# Side-chain replacements in a minibinder against a phage tail collar domain

A tryptophan in a glycine-rich loop is the most distinctive residue of this site on the Phage Tail Collar Domain from Azospirillaceae. Beside it, a helical stretch presents a phenylalanine, a methionine and some charged side chains.

Target sequence: MSDSFIGETRYIAGTVIPEGWLKCDGAILPVKKYEALFMVIGWKYGGTPGSGENTTFALPNLMQTPEARSGMTPIIAYRGMFPQQR

Starting design, a helical minibinder of 92 residues: SEEEEIRKLKEKRVKRVVKALFGRELTEEENEQLFKKFDEEGVDKKELLLFLLAREDVEIPEEDIKLMKENMDELDRIREIIINFVIAINNQ

Modelled complex:
């Protein structure tokens, strides 16, 4: 059972990225491969519509935050539970 | 008619987007509720179609891609309507 939400961000002390997470380094990703994450974060951090694989979005870039500069690794979940409202 | 064919295409594509996210298809009632929500929010019908087609292995004309890029706020609004709807029905 996953205990993370899609789009959840956190900092970890290690450099090994857990399965189901990506490094928040501003990478441009195809929407087709990461549809759930895209539906949660959209084009907030960049990317562009296009045809098929040319429809892209961007991850946040958290590499210049104080936490990252101190040696922690910022990560974002692309698998897990959808966010829920109570 | 051509208008009816376009409507059926939109409905089919919305079901595919939601299935990819959610792991299940919307019921017919849920689909009707979602399209009613699009109407209530005044969603641009062409931008909705383009949003849905951009997630398929179909070629989109360059002028329509340009239109999407010029109207990304509307595309984000469409995305938010869909995700909020999915969250709401998942909480039931």

Every structure and effect on binding described here is computed, not measured. Each variant is made from the best design so far, called the reference, and compared with it. Replacements are always in the binder.

Initially, binder helices 1 and 3 face the target's helical stretch, and helix 4 meets the loop around target P49. Helix 5 runs from target W43 past M39 to F82.

## 1. I65N

With I65N, in helix 4, computed binding goes down. Isoleucine rests against target G50, whereas asparagine only grazes G50 and S51. Binder I60 now leans on target S51 but loses its backbone hydrogen bond there. A small polar amide probably covers this glycine-rich loop less well than a hydrocarbon.

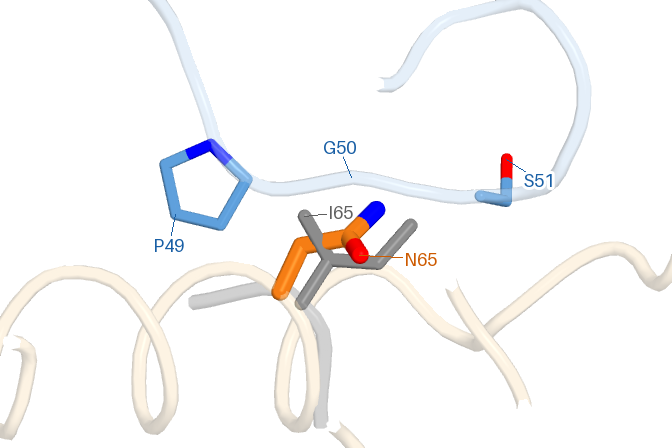
I65N beside target P49, G50 and S51, with the old side chain gray, the new one orange and target residues blue. Dashes in these pictures mark polar contacts in a single prediction; the text goes by what most predictions agree on, which may be fewer bonds.

## 2. E56P, L75F, R79I

The predicted effect of E56P, L75F and R79I is strongly negative. No reliable pose emerges, so only the old contacts are informative. Binder E56 hardly reaches the target, and L75 lies against target W43. Binder R79, in helix 5, covers target F38, M39 and G42 and hydrogen-bonds to the M39 backbone. Isoleucine cannot supply that bond, making R79I a plausible but unisolated cause.

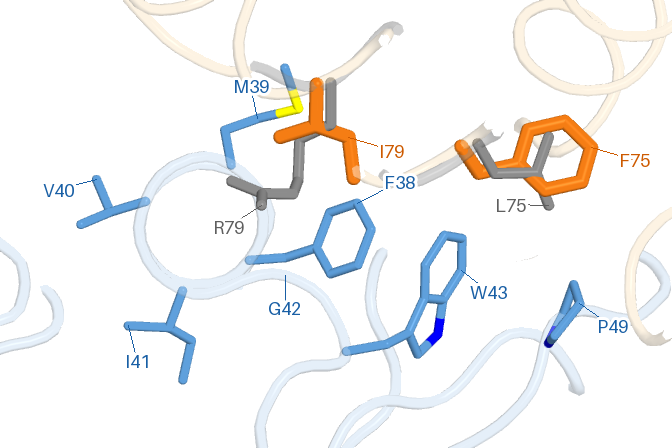
R79I and L75F, laid onto the reference pose, near target F38, M39 and W43.

## 3. F22A, M68R, L75I, R79I

Combining F22A, M68R, L75I and R79I is expected to hurt severely. The binder again cannot be placed with confidence. Besides removing R79, the variant puts a charge where binder M68 covers target P49 and reshapes the side chain against target W43. Binder F22 has little contact to lose, though alanine could weaken the fold.

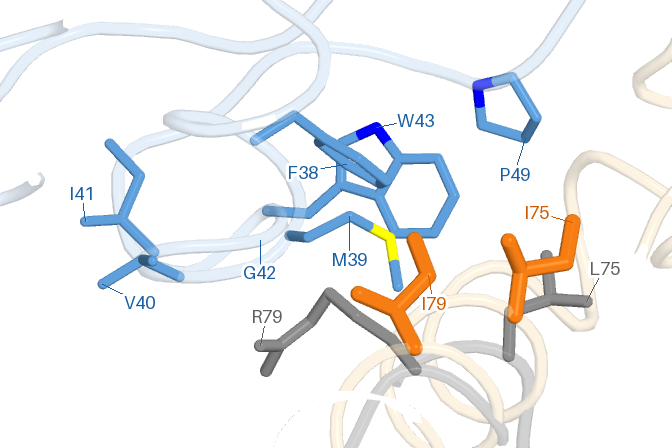
R79I and L75I, laid onto the reference pose, with target M39, G42 and W43.

## 4. R55L, E59N, L75F, D76K

The variant with R55L, E59N, L75F and D76K ranks far worse. Its pose is unresolved even though binder R79 remains. Leucine cannot keep the salt bridge from binder R55 to target E35, and positions 75 and 76 both change beside target W43. Binder E59 is peripheral. The individual effects cannot be separated.

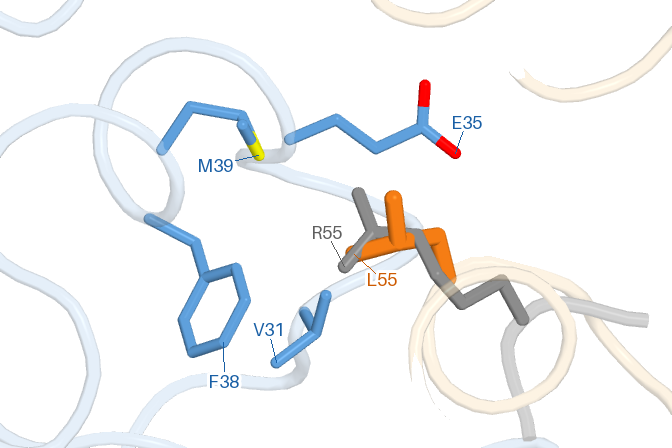
R55L near target V31, E35, F38 and M39.

## 5. F51Y

F51Y, in helix 3, is inferior by the score. Phenylalanine sits against target F38, while tyrosine makes only glancing contact with F38 and M39. The added hydroxyl is probably hard to accommodate on this nonpolar patch. The starting design remains the reference.

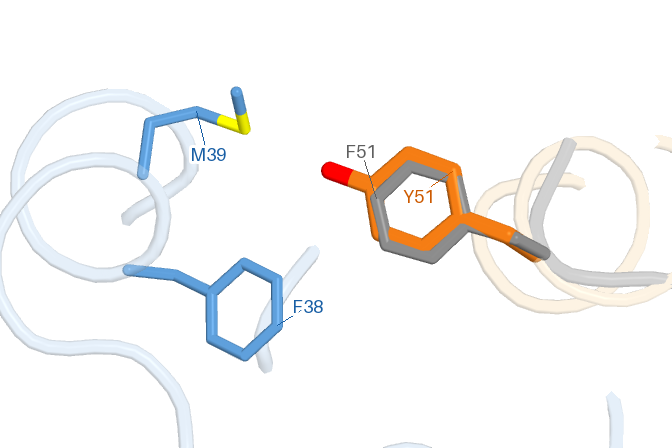
F51Y next to target F38 and M39.

## 6. R55F

With R55F, also in helix 3, computed binding goes up. Arginine pairs with target E35 and rests on F38. Phenylalanine gives up the salt bridge but spreads over target V31, E35, F38 and M39, and its backbone hydrogen-bonds to K32.

Elsewhere, binder F51 gains target M39 and binder I87 gains target F82, while binder A54 loses its backbone bond to target T55. Broader nonpolar burial apparently outweighs the lost polar contacts. This variant becomes the reference.

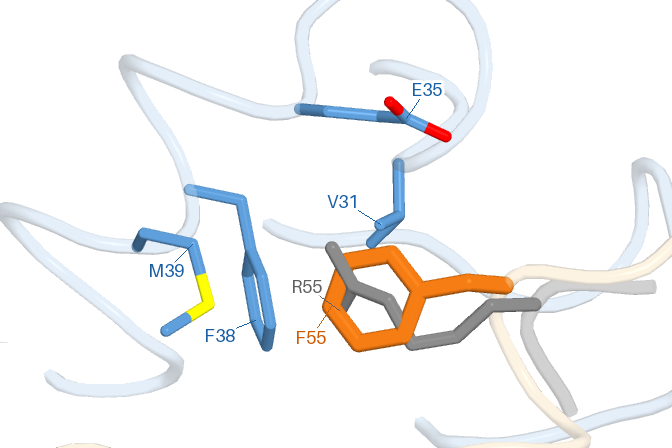
R55F among target V31, E35, F38 and M39.

## 7. A54D, E56H, I83A, V86T

Together, A54D, E56H, I83A and V86T rank far worse. Aspartate gains a hydrogen bond to target T55, and histidine finds no lasting contact. Binder A83 still reaches target F82, but T86 loses the contact valine makes there, and binder F51 leaves target M39. Thinner nonpolar coverage may cost more than the new bond returns.

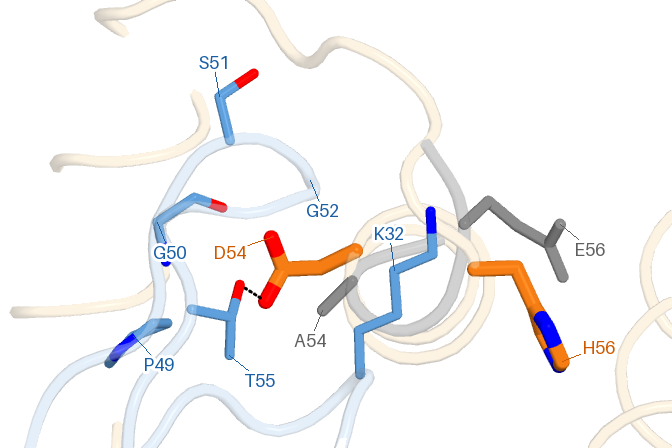
A54D and E56H near target K32, G52 and T55.

## 8. I60T, M72K, R79T, N91R

I60T, M72K, R79T and N91R have a large negative predicted effect. No dependable pose is found. Lysine brings a charge to where binder M72 spans target W43 and P49. Threonine is probably too short to reproduce the hydrogen bonds from binder R79, which in this reference reach the backbone of target M39 and V40. Either change could contribute.

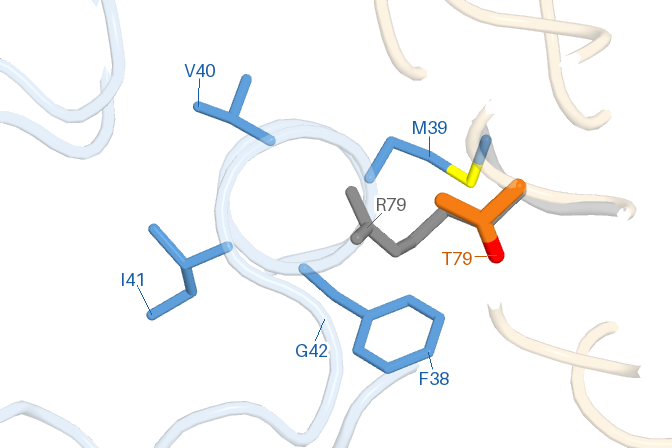
R79T, laid onto the reference pose, beside target M39, V40 and G42.

## 9. A54M, K69R, D76E

The combination A54M, K69R and D76E is superior by the score. In helix 3, alanine only brushes target T55, whereas methionine reaches target F38, W43, P49 and T55. In helix 4, arginine keeps lysine's contact with target P49 and adds hydrogen bonds to T48 and the P49 backbone. In helix 5, glutamate settles against target W43 and bonds to its backbone, where aspartate scarcely makes contact.

Greater reach plausibly helps at each position, but no single replacement can be credited. All three enter the reference.

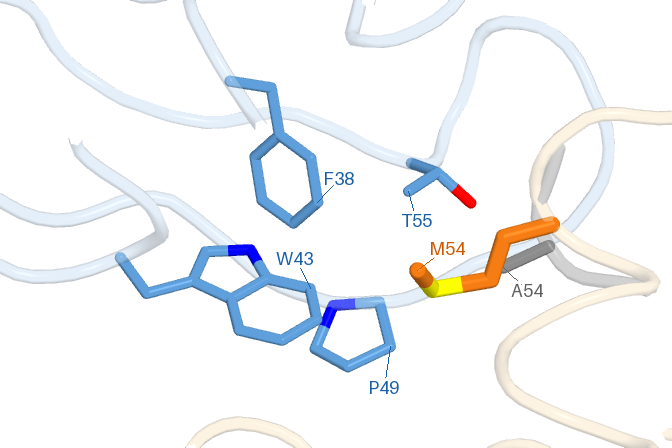
A54M with target F38, W43, P49 and T55.

## 10. E56R, E59A, R79H, I83V

Computed binding goes down sharply with E56R, E59A, R79H and I83V. The complex has no trustworthy pose. Both binder glutamates are marginal to the interface, and valine trims the side chain facing target F82. Histidine can donate hydrogen bonds but lacks arginine's reach, so losing the backbone bonds to target M39 and V40 is a likely contributor.

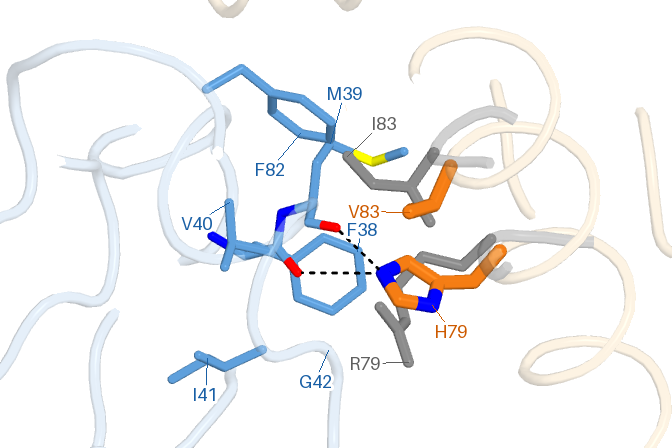
R79H and I83V near target M39, V40 and F82.

## 11. L21M, F22G, I60M

L21M, F22G and I60M leave the ranking essentially unchanged. Binder M21 keeps leucine's contacts with target M39 and F82 but loses A36. Neither residue at position 22 engages the target steadily. Binder M60 preserves the backbone bond to target S51, which binder I65 now also touches. The reference is retained.

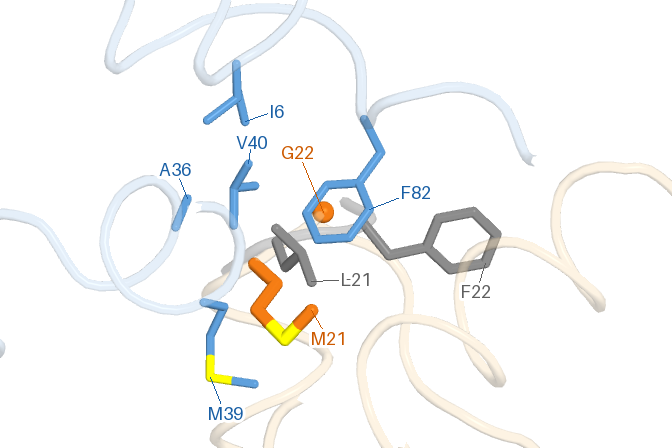
L21M and F22G near target A36, M39 and F82.

## 12. I60M

On its own, I60M has no clear predicted effect. This loop position bonds to target S51 through its backbone, which probably explains why the side chain can be exchanged. An added contact between binder I65 and target S51 brings no evident benefit.

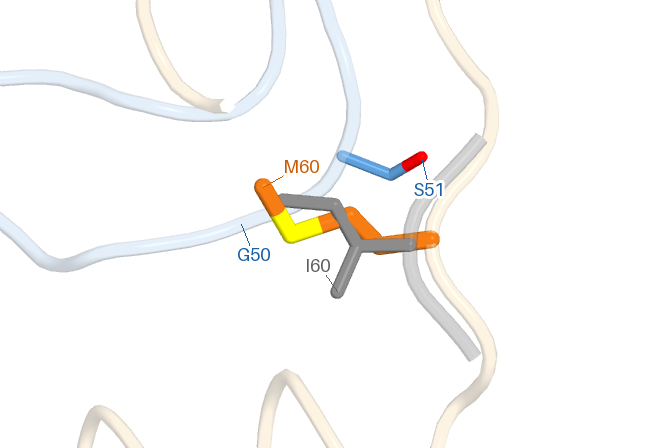
I60M beside target G50 and S51.

## 13. E59G, I60L, L75F

E59G, I60L and L75F are together expected to hurt. The backbone bond to target S51 survives, binder F75 lies on target W43 as leucine does, and binder I65 gains target S51. These contacts do not account for the decline. A more flexible loop or crowding by the larger ring is possible.

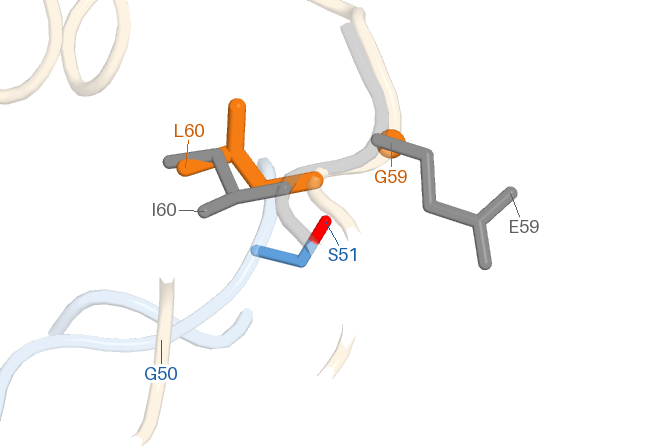
I60L and E59G beside target G50 and S51.

## 14. L21M

L21M alone ranks level with the reference. In helix 1, methionine keeps target A36 and M39 but lets go of F82. The two similarly sized nonpolar side chains appear interchangeable here, and the reference keeps leucine.

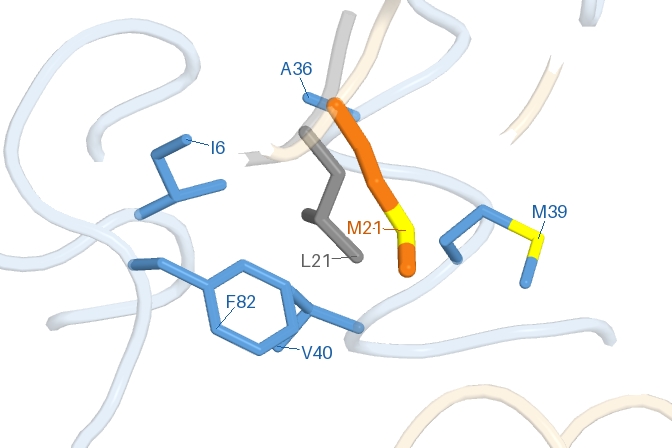
L21M with target A36, M39 and F82.

## 15. R16K, F55L, E76R, I83L

The predicted effect of R16K, F55L, E76R and I83L is negative. Binder K16 loses arginine's salt bridge to target E35, and L55 retains only target F38. Binder R76 gives up the backbone bond to target W43, while L83 merely skims target F82 and its neighbours. Helix 1 also loses contact with target A36, M39 and F82. New contacts elsewhere, including a bond from binder D57 to the target G52 backbone, apparently do not compensate.

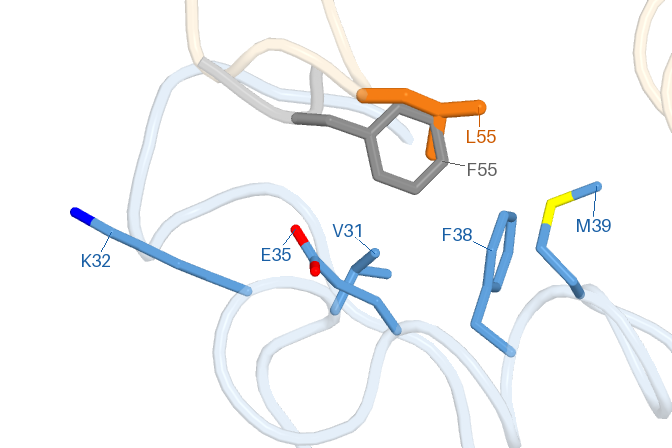
F55L near target V31, E35, F38 and M39.

## 16. R13L, L21M, F22I, I60M

With R13L, L21M, F22I and I60M, the design ranks better. Binder I22 meets target F82, which phenylalanine does not steadily reach. Binder M21 holds target M39 and F82 but not A36. Binder M60 and I65 both rest on target S51, and binder I83 gains target V40.

L21M and I60M are neutral alone and in variant 11, which points toward F22I or R13L. F22I offers the visible explanation, although position 13, without a steady target contact, could act through the fold. All four replacements are carried forward.

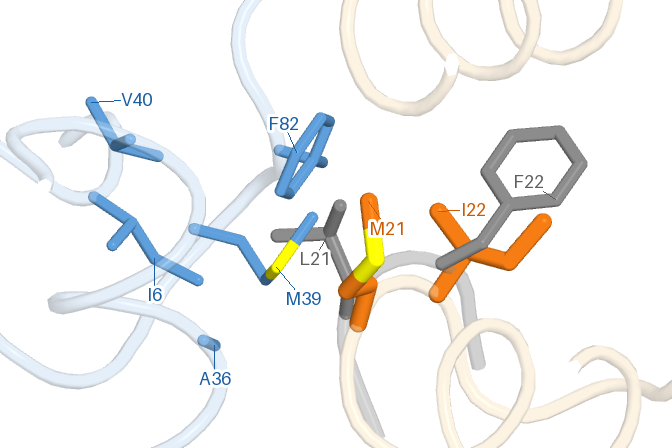
L21M and F22I near target M39, V40 and F82.

## 17. A20H, F55N, I83V

A20H, F55N and I83V leave computed binding about where it is. Binder N55 keeps target V31 and E35 but uncovers F38 and M39. Binder H20 adds a hydrogen bond to target E35, and V83 trades target V40 for M39 while keeping F82. Gains may offset losses, so a ring at position 55 is not indispensable in this combination. The reference stands.

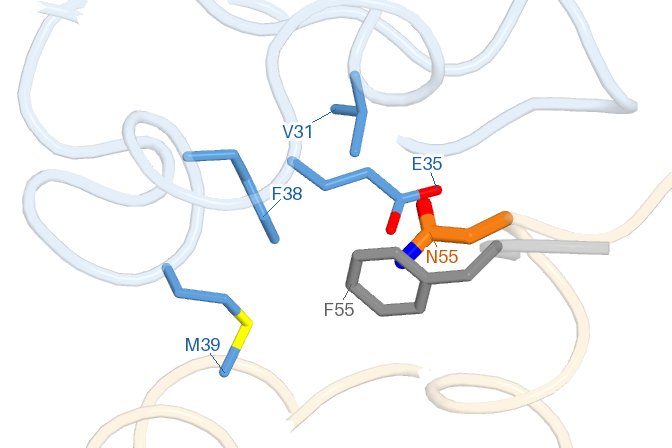
F55N with target V31, E35, F38 and M39.

## 18. A20E, I22G, V86M

A20E, I22G and V86M are markedly inferior by the score. Binder E20 loses alanine's contact with target E35, plausibly through charge repulsion. Binder G22 no longer reaches target F82, although M86 does. Binder F51 also leaves target F38, and binder M60 detaches from target S51, outweighing, it seems, a salt bridge from binder R16 to target E35. Glycine at position 22 is tolerated in variant 11, but there it removes no steady contact.

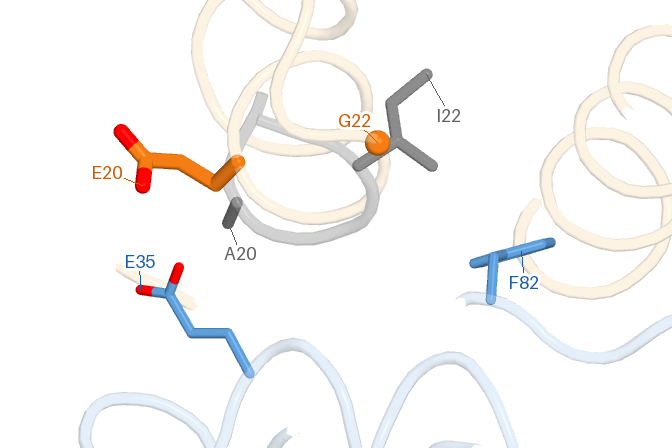
A20E and I22G near target E35 and F82.

## 19. A20V, M60V, R69K, R79I

The variant carrying A20V, M60V, R69K and R79I ranks far worse. Binder I79 still covers target F38 and M39 but forms no bonds to the target backbone. Binder K69 likewise keeps target P49 while losing the bonds to it and T48. Binder V20 gains target A36, but V60 holds target S51 only through its backbone. Binder I22 leaves target F82, and binder F51 leaves target F38. Nonpolar contact seems a poor substitute for the arginines' hydrogen bonds.

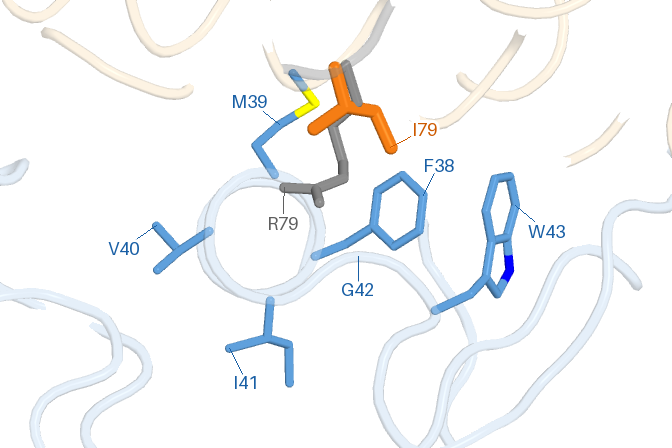
R79I beside target F38, M39, V40 and G42.

## What the predictions favor

The best design is variant 16, which ranks far better than the start and has a confidently modelled interface. It carries R13L, L21M, F22I, A54M, R55F, I60M, K69R and D76E.

Final sequence: SEEEEIRKLKEKLVKRVVKAMIGRELTEEENEQLFKKFDEEGVDKKELLLFLLMFEDVEMPEEDIKLMRENMDELERIREIIINFVIAINNQ

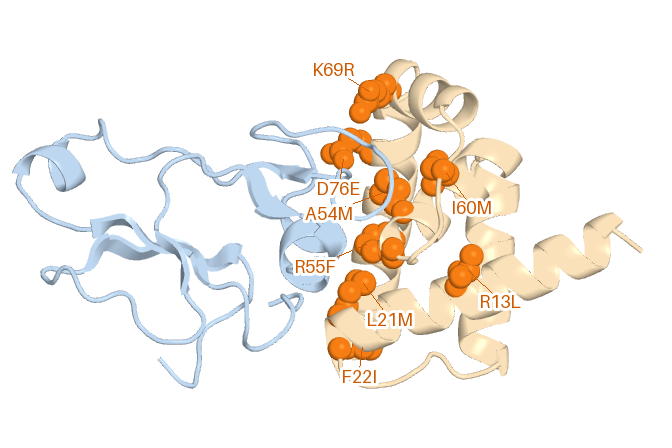
The final complex, with the target pale blue, the binder pale orange and side chains that differ from the start as orange spheres.

The predictions favor broad nonpolar coverage of target F38 and M39. Binder F51 and F55 supply rings, M54 extends toward target W43, and position 21 accepts leucine or methionine. Target F82 is met by aliphatic side chains at binder positions 21, 22, 83, 86 and 87. Binder I65, M68, M72 and L75 cover the target loop from W43 to S51.

The favored polar side chains are long enough to reach the target backbone: binder R79 to M39 and V40, binder R69 to P49, and binder E76 to W43. Every variant lacking R79 ranks far worse, although it is never replaced alone. Binder position 60 bonds through its own backbone and accepts isoleucine or methionine.

The clearest replacements to avoid are tyrosine at binder position 51 and asparagine at 65, each unfavorable on its own. Evidence from combined replacements also argues against shortening R79, placing an acid opposite target E35, and thinning the nonpolar cover on target F82.